The starting design was a nanobody of 117 residues, set against a largely helical face of a rhodanese domain-containing protein from Mirini. Measured binding data had no part in what follows: every structure and every effect is a computed prediction.

The target sequence was: MSLVFRRCFRVTSVVFTRSQTSSLQNCTQIISSPNAHYRRHETSQFSRLMATAVQPNVVNLSIPEVLEAGKNGVPIIDVRELVEIHNTGLIPGSVNIPLGHLIESMHMEPRDFKERYTIERPGKNDKIILSCQSGNRSMKAITALQADGFTNLLNNAGGWKAYEEFKKGK

The starting nanobody was: EVQLVESGGGLVQPGGSLRLSCVGSGRISEDSSMGWYRQAPGQEPEFLARILRGGFTAYADSVKGRFTISRDLAKSTVYLQMDYLKPEDTAVYYCNAIPYLSLTPAWGQGTQVTVSS

A model of the two together, with the target as the first chain:
């Protein structure tokens, strides 16, 4: 087996056009056991798959849908900072876990979690609604939790802001 | 700028053992929870294990008792010790990092593990 690692040596002279054929671009031709050449292709495909397949369908909920799910026992986790909660309160049925503590909190012993947050610690496949002020931090939370193996996450897309407006219209 | 590189994969017989390594750039391993996943062809990615600050660990039921996650902060390296390997454990194994401050996940490129007789 001929192990010739010459892939990156041609990078400096590569011109990226759609007209380039395999003969010029096959300077990356490398043979070997778990060659960096082949591993890079696999890893690149996995990263794209994780970005698209794991998160292609984040379910966004309206305020009525959030409230209905909460009535049915679905946990609502508000990832705002404590001071924001003190200023506004919480959506009914929700608990506050600031964004920076989220991953650690979801790995607490179930007894300690319940003592601190007053709900059962959610399992990796349980429905969980993430909420914040306006949807940005809750999406960040969802991305991090998906990377931690959670499979059934829902977004309060409008956050507290939408809930506050919903209340006013009642 | 954040980089994670897995290594230690290979071919192993059923019942054998293998230790995977994940080397992270900079302070990523110290400043993040670190985890392992795997994906076999045509299947969804499967969470395996995570290690947090303070050395707390969590495992998927499918590997609990057989796999052990550990970390060497001085080397910025996370390990997955895999014992009693089965053909079903054949997959590409990935590490990830979830930084506590940014929460933007980073993923490694993967290392192949093949368990066959």

Residues are numbered sequentially along each chain, not by an antibody scheme. The nanobody's CDR3 loop covered a mostly nonpolar patch. Its Ile98 lay against the target's Ile103, Ala144, Ala147 and Asp148, its Leu103 against the target's Leu99 and Ala144, and its Pro105 against the target's Thr143 and Ala147. The binder's Tyr100 rested on the target's Glu104.

CDR2 supplied the charge pairs, with binder Arg50 forming a salt bridge to target Asp148 and binder Arg53 another to target Glu104. The binder's Leu52 and Ala58 both touched the target's His107. Framework Tyr37 and CDR3 Asn96 hydrogen-bonded to the target backbone at or near Ala147, while framework residues including Tyr94 and Trp107 leaned on the helix carrying the target's Phe46. This design was the first lead, and each mutant was built from, and compared with, the current lead.

When Phe56Arg was introduced in CDR2, the predicted verdict for binding was an improvement. The phenylalanine had made no lasting contact with the target. In a shifted pose, the arginine lay against the target's His107 and formed a salt bridge with its loop residue Glu109. A long, flexible side chain with a positive tip suits an acidic group at the edge of an interface, which plausibly explains the gain. This mutant became the current lead.

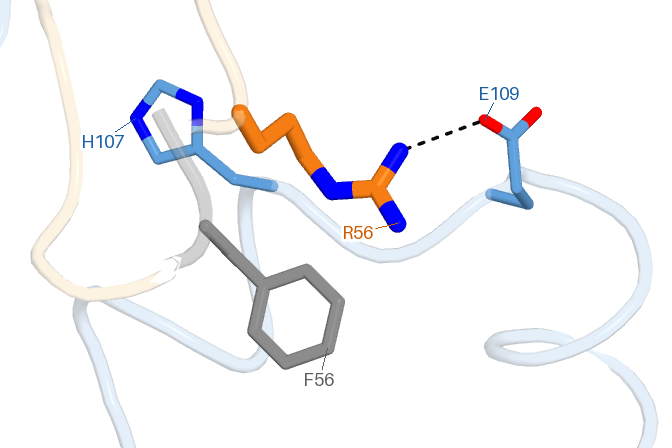
Phe56Arg beside the target's His107 and Glu109, with the old side chain in gray, the new one in orange and target residues in blue. Here and below, any dashes link polar atoms that lie close in one sampled model; the description keeps to bonds found in a majority of the models.

Incorporating Arg53Ala, also in CDR2, reduced predicted affinity. The arginine had been paired with the target's Glu104, whereas alanine, with only a methyl group, kept no steady contact. The pose moved, and a hydrogen bond from the backbone of binder Ser102 to target Lys140 disappeared as well. The cost may therefore have come from the local loss, the wider rearrangement or both. Arg53 stayed.

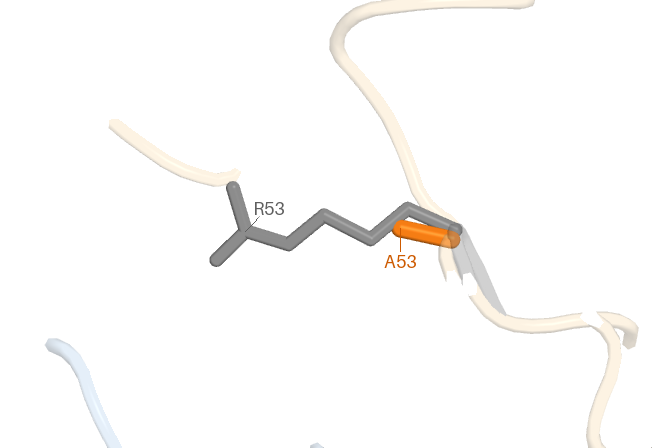
Arg53Ala, with the earlier binder laid onto the new pose and no target residue near enough to draw.

In the model, Arg53His left recognition of the target about intact. The histidine only grazed the target's Glu104, so the salt bridge was gone here too. As the pose adjusted, however, binder Arg56 gained a hydrogen bond to the backbone of target His107, which may have compensated. Read alongside the alanine mutant, this suggested that the salt bridge itself was dispensable, and that the surrounding contacts mattered too. The current lead was kept.

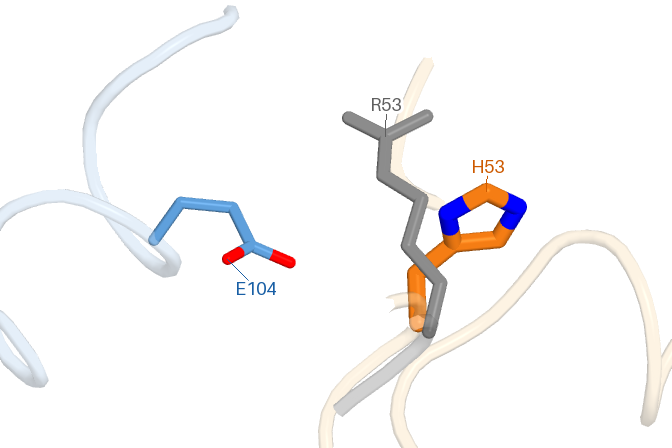
Arg53His near the target's Glu104, with the earlier binder laid onto the new pose.

Against the current lead, Arg56Gly was predicted to bind worse. Removing the side chain removed both the packing on the target's His107 and the salt bridge with its Glu109. The pose changed, and the binder's Ser102 again lost its backbone hydrogen bond to the target's Lys140. Neither phenylalanine nor glycine engaged the target from this position, so the arginine's advantage probably lay in its reach and charge. It was retained.

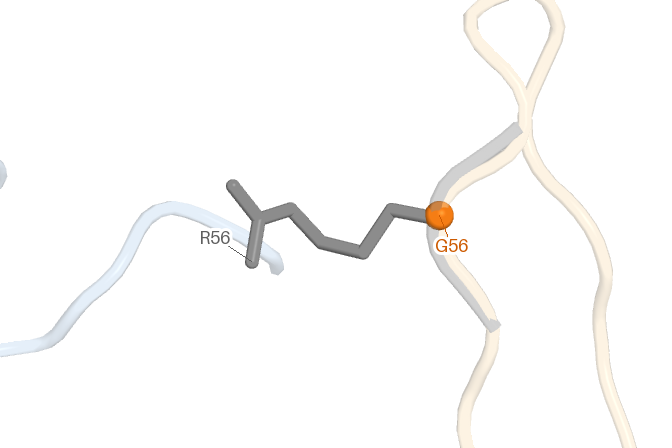
Arg56Gly, with the earlier binder superposed on the new pose and no target residue within drawing range.

With Ile98Lys in CDR3, the computed verdict was a severe impairment. The isoleucine had nestled against the target's Ile103, Ala147 and Asp148, and the lysine mutant could not be placed on the target with confidence. Pairing lysine with Asp148 might look attractive, but that aspartate already had the binder's Arg50 as a partner, and the rest of the patch was nonpolar. Burying a charge there would probably be costly. The substitution was dropped.

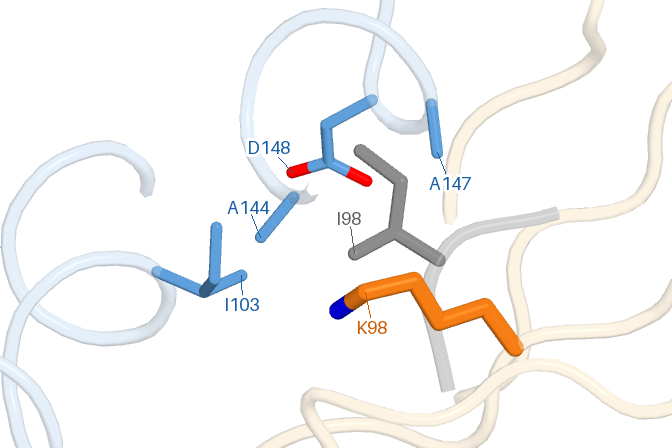
Ile98Lys among the target's Ile103, Ala144, Ala147 and Asp148.

The opposite charge, Ile98Glu, sharply lowered predicted affinity. Again no reliable pose emerged, so there were no new contacts to inspect. A glutamate would have to give up water to sit against the target's Ile103 and Ala147, and it would also face the like charge of Asp148. Since both charges fared badly, the likelier common cause was the loss of a well-fitted hydrophobic side chain. Ile98 remained.

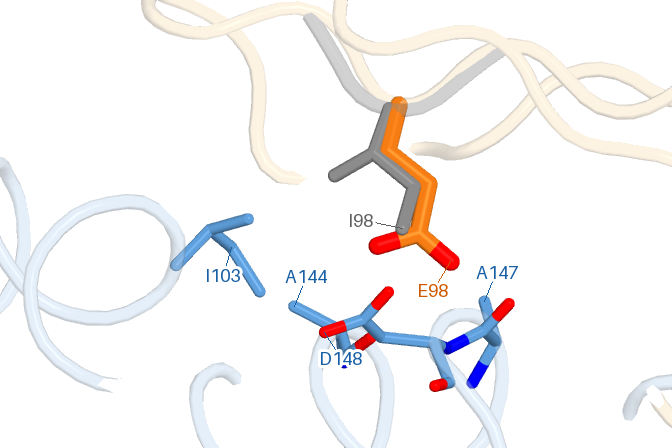
Ile98Glu laid onto the earlier design's pose, with the target's Ile103, Ala144, Ala147 and Asp148.

According to the model, Leu101Glu in CDR3 enhanced recognition of the target. Neither the leucine nor the glutamate held a steady contact with it, and the only contact gained was elsewhere, between binder Leu52 and target Ile103. Glutamate is generally more comfortable in water than leucine and may have helped the loop settle, but the contacts offered no direct explanation. The mutant, carrying Arg56 and Glu101, became the current lead.

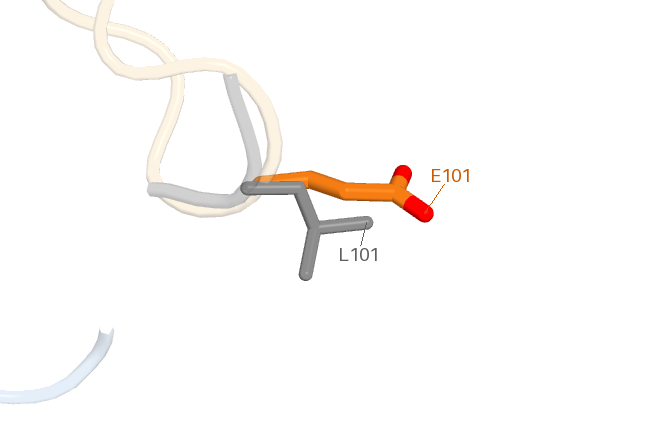
Leu101Glu, with the earlier binder laid onto the new pose and no target residue close enough to show.

Compared with this lead, Ile98Val was predicted to bind far worse. The isoleucine had been touching the target's Ile103, Ala144, Ala147 and Asp148, yet with valine the model found no trustworthy arrangement of the complex. Valine is also hydrophobic and beta-branched, and is just one carbon smaller. Avoiding charge was thus not enough, and the site seemed to need isoleucine's full length to fill the space between the target's helices. The current lead stood.

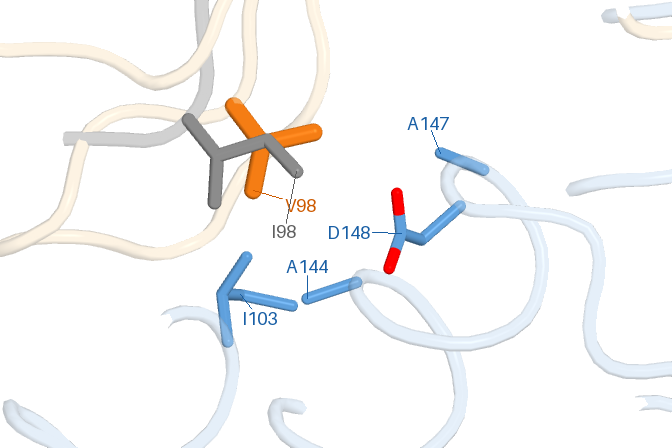
Ile98Val facing the target's Ile103, Ala144, Ala147 and Asp148.

Once Pro105Val was introduced in CDR3, the predicted verdict for binding was an improvement. Proline had packed on the target's Thr143 and Ala147, and valine kept both while adding Ala144. Alanines leave a low, flat stretch on a helix, which a branched nonpolar side chain can cover well. The pose also shifted: binder Arg56 regained its salt bridge with target Glu109, which had lapsed in the preceding lead, and the framework's Tyr94 and Gln109 met the target's Met50 and Phe46, respectively. Both local fit and reseating may have contributed. Val105 was carried forward in the new lead.

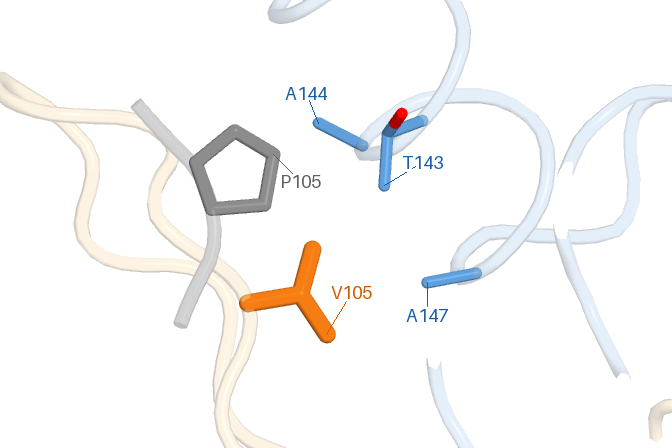
Pro105Val against the target's Thr143, Ala144 and Ala147.

Incorporating Tyr100Leu in CDR3 greatly reduced predicted affinity. The tyrosine had spread over the target's Ile103 and Glu104, while leucine merely brushed the target's Gly100 and Glu104. In the altered pose, CDR2 suffered too, as Arg53 no longer packed on target Glu104 and Arg56 lost its bridge to target Glu109. A broad aromatic ring can apparently cover this helix surface in a way that a shorter aliphatic group cannot. Tyr100 was kept.

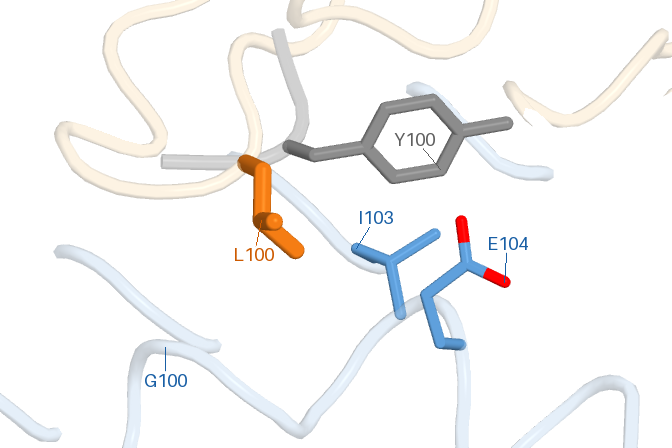
Tyr100Leu alongside the target's Gly100, Ile103 and Glu104.

In the model, Met34Phe in CDR1 strengthened recognition of the target. Neither side chain made a persistent target contact, although the pose did shift. This position usually points into a nanobody's core, so a larger, stiffer residue might have changed how the loops were supported. That remained a conjecture, since the contacts did not explain the result. Phe34 joined Arg56, Glu101 and Val105 in the current lead.

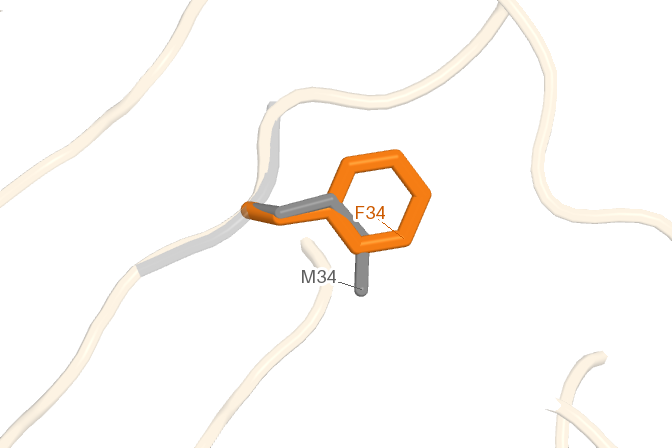
Met34Phe, with the earlier binder superposed on the new pose and no target residue near enough to draw.

Relative to the current lead, Ala58Thr in CDR2 was predicted to bind much worse. The alanine had only just reached the target's His107, whereas threonine packed against it and formed a hydrogen bond. In the shifted pose, binder Tyr37 gained a hydrogen bond to the backbone of target Ala147, and binder Tyr100 touched target Gly100 and hydrogen-bonded to target His101. But Tyr100 also left the target's Ile103, and binder Trp107 left the target's Val54. The extra bulk may have levered the nanobody off hydrophobic contacts that were worth more than the new polar ones. Ala58 stayed.

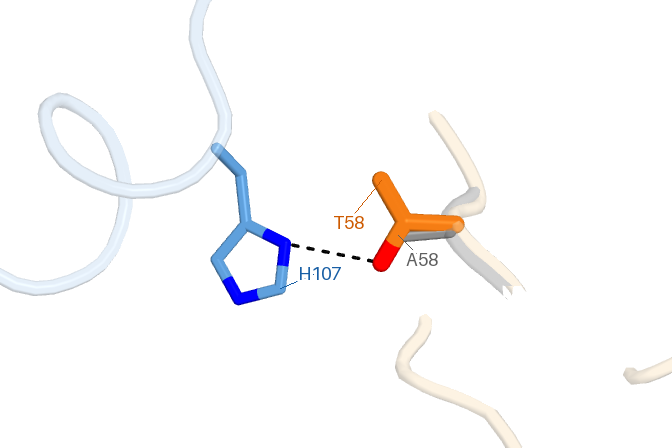
Ala58Thr next to the target's His107, with the earlier binder laid onto the new pose.

For Thr104Asp in CDR3, the predicted verdict was essentially no change. The threonine had hardly touched the target's Lys140, and the aspartate formed a salt bridge with it. Charged groups at the rim of an interface are already well solvated, so pairing them often returns little more than it costs, and that may have been the case here. The substitution was not adopted.

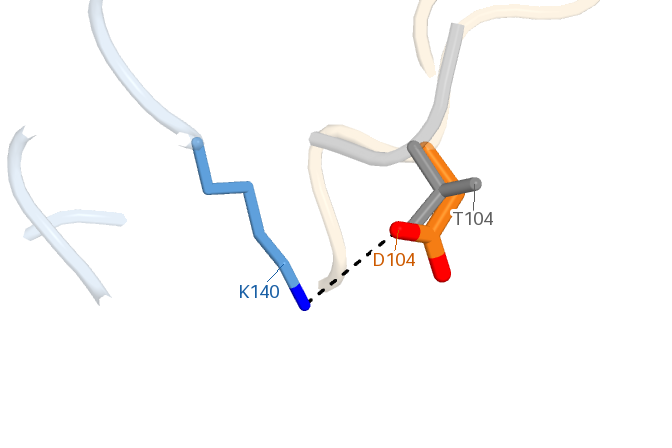
Thr104Asp beside the target's Lys140.

Incorporating Tyr100Leu again, now in the lead containing Phe34, cut predicted affinity steeply. This time the leucine did pack on the target's Glu104, but the pose moved and the tyrosine's contact with the target's Ile103 was not reproduced. That missing contact was common to both leucine mutants, strengthening the inference that the ring mattered because it reached this hydrophobic residue. The current lead was unchanged.

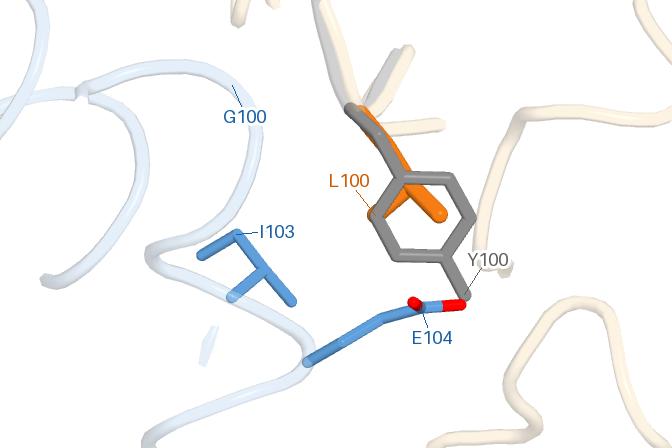
Tyr100Leu with the target's Gly100, Ile103 and Glu104, the earlier binder being laid onto the new pose.

According to the model, Leu52His in CDR2 badly impaired recognition of the target. Leucine had lain against the target's Glu104 and His107, and the histidine mutant yielded no dependable pose. Those neighbours are polar, but their carbon atoms and ring face still offer a surface for nonpolar packing. A flat, polar imidazole may have fitted that surface poorly, though without a reliable structure this could not be checked. Leu52 was retained.

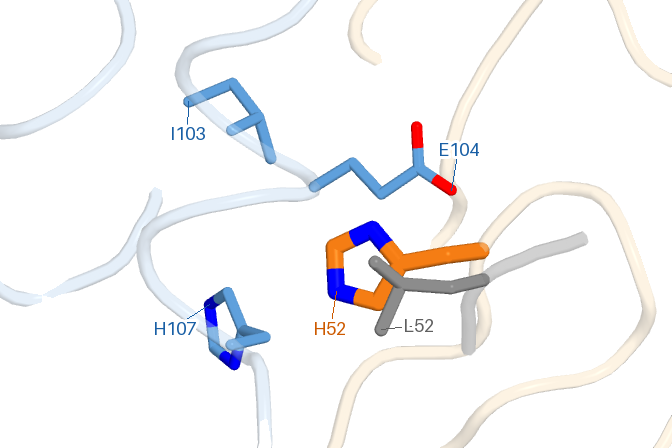
Leu52His near the target's Ile103, Glu104 and His107.

Set against the current lead, Asp31Glu in CDR1 was predicted to bind about equally well. Neither acid was in steady contact with the target. The pose shifted and binder Tyr94 lost its packing on target Met50, with no evident penalty. A small change that preserved charge away from the interface had little to act on, and Asp31 was left in place.

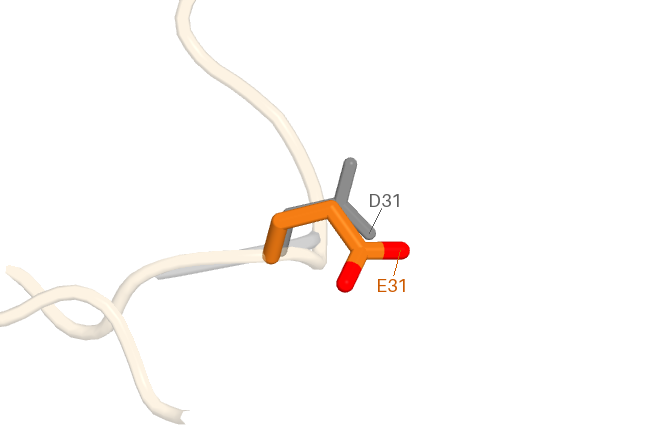
Asp31Glu, with no target residue close enough to be drawn.

When Leu103Val was introduced in CDR3, the predicted verdict for binding was an impairment. The leucine had spanned the target's Leu99, Ala141 and Ala144, but the shorter valine reached only Leu99. As the pose changed, binder Tyr100 again gave up target Ile103 for packing on target Gly100 and a hydrogen bond to target His101, as it had in the Ala58Thr mutant. Leucine's length seemed necessary to bridge the two helices, and it was kept.

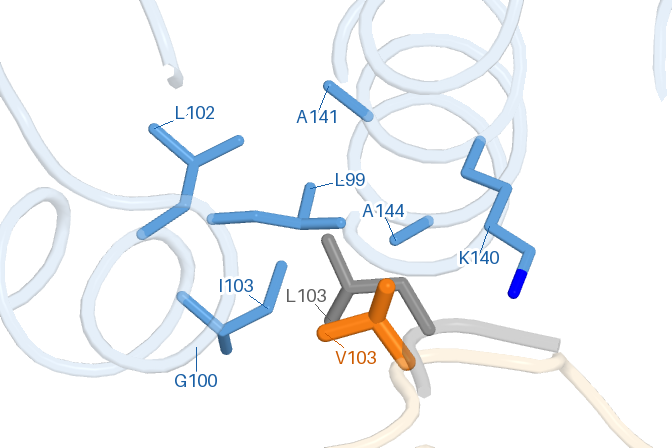
Leu103Val amid the target's Leu99, Gly100, Leu102, Ile103, Lys140, Ala141 and Ala144.

Incorporating Val105Pro, which restored the original CDR3 residue, greatly reduced predicted affinity. Proline still touched the target's Thr143 and Ala147, but the contact with Ala144 vanished and the pose shifted. This mirrored the earlier substitution and supported the idea that covering Ala144 mattered, although proline's restricted backbone could also have played a part. Val105 stayed.

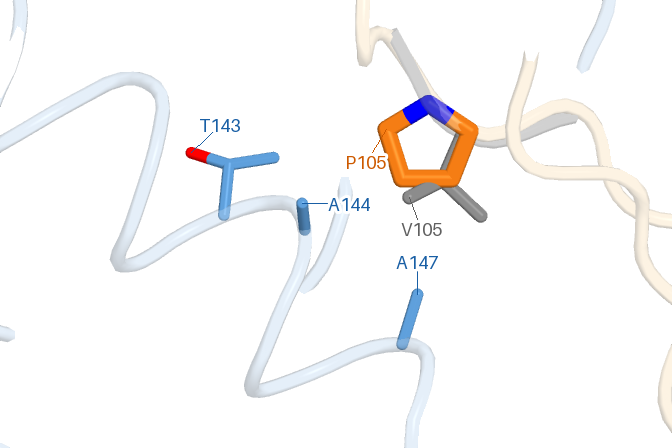
Val105Pro against the target's Thr143, Ala144 and Ala147, with the earlier binder laid onto the new pose.

The best design overall was the lead established by Met34Phe, which also carried Phe56Arg, Leu101Glu and Pro105Val. It was predicted to bind far better than the starting nanobody, with a confidently modelled interface.

Its sequence was: EVQLVESGGGLVQPGGSLRLSCVGSGRISEDSSFGWYRQAPGQEPEFLARILRGGRTAYADSVKGRFTISRDLAKSTVYLQMDYLKPEDTAVYYCNAIPYESLTVAWGQGTQVTVSS

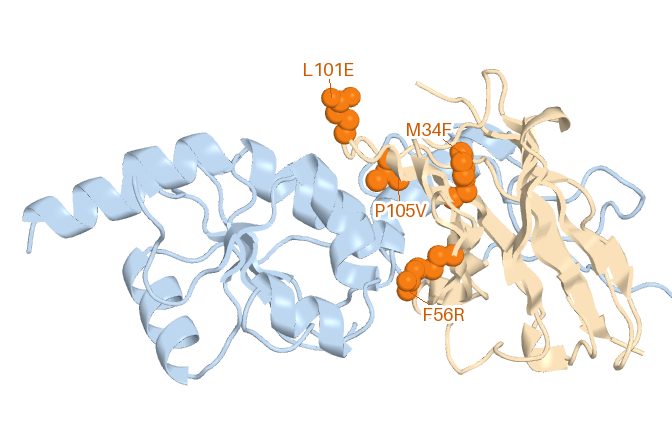
The whole final complex, with the target in pale blue, the binder in pale orange and the side chains that differ from the start as orange spheres.

Taken together, the predictions favored close nonpolar coverage of the target's Leu99, Ile103, Ala144 and Ala147 by CDR3. On the binder, that meant isoleucine at 98, a broad tyrosine ring at 100, a leucine long enough to span the helices at 103, and valine rather than proline at 105. In CDR2 they favored leucine at 52, a small alanine at 58 and an arginine at 56 reaching the target's Glu109, with either arginine or histidine at 53. Phe34 and Glu101 were preferred too, apparently through indirect effects.

The binder's Arg50 salt bridge to target Asp148 and the hydrogen bonds from its Tyr37 and Asn96 to the target backbone were present in both the first and final designs, though these positions were never varied. The predictions argued against charge at binder position 98, smaller side chains at 98, 100 or 103, histidine at 52, and stripping the side chains from 53 or 56. They also gave no reward for a new hydrogen bond or salt bridge in itself, least of all when it came with a loss of hydrophobic packing.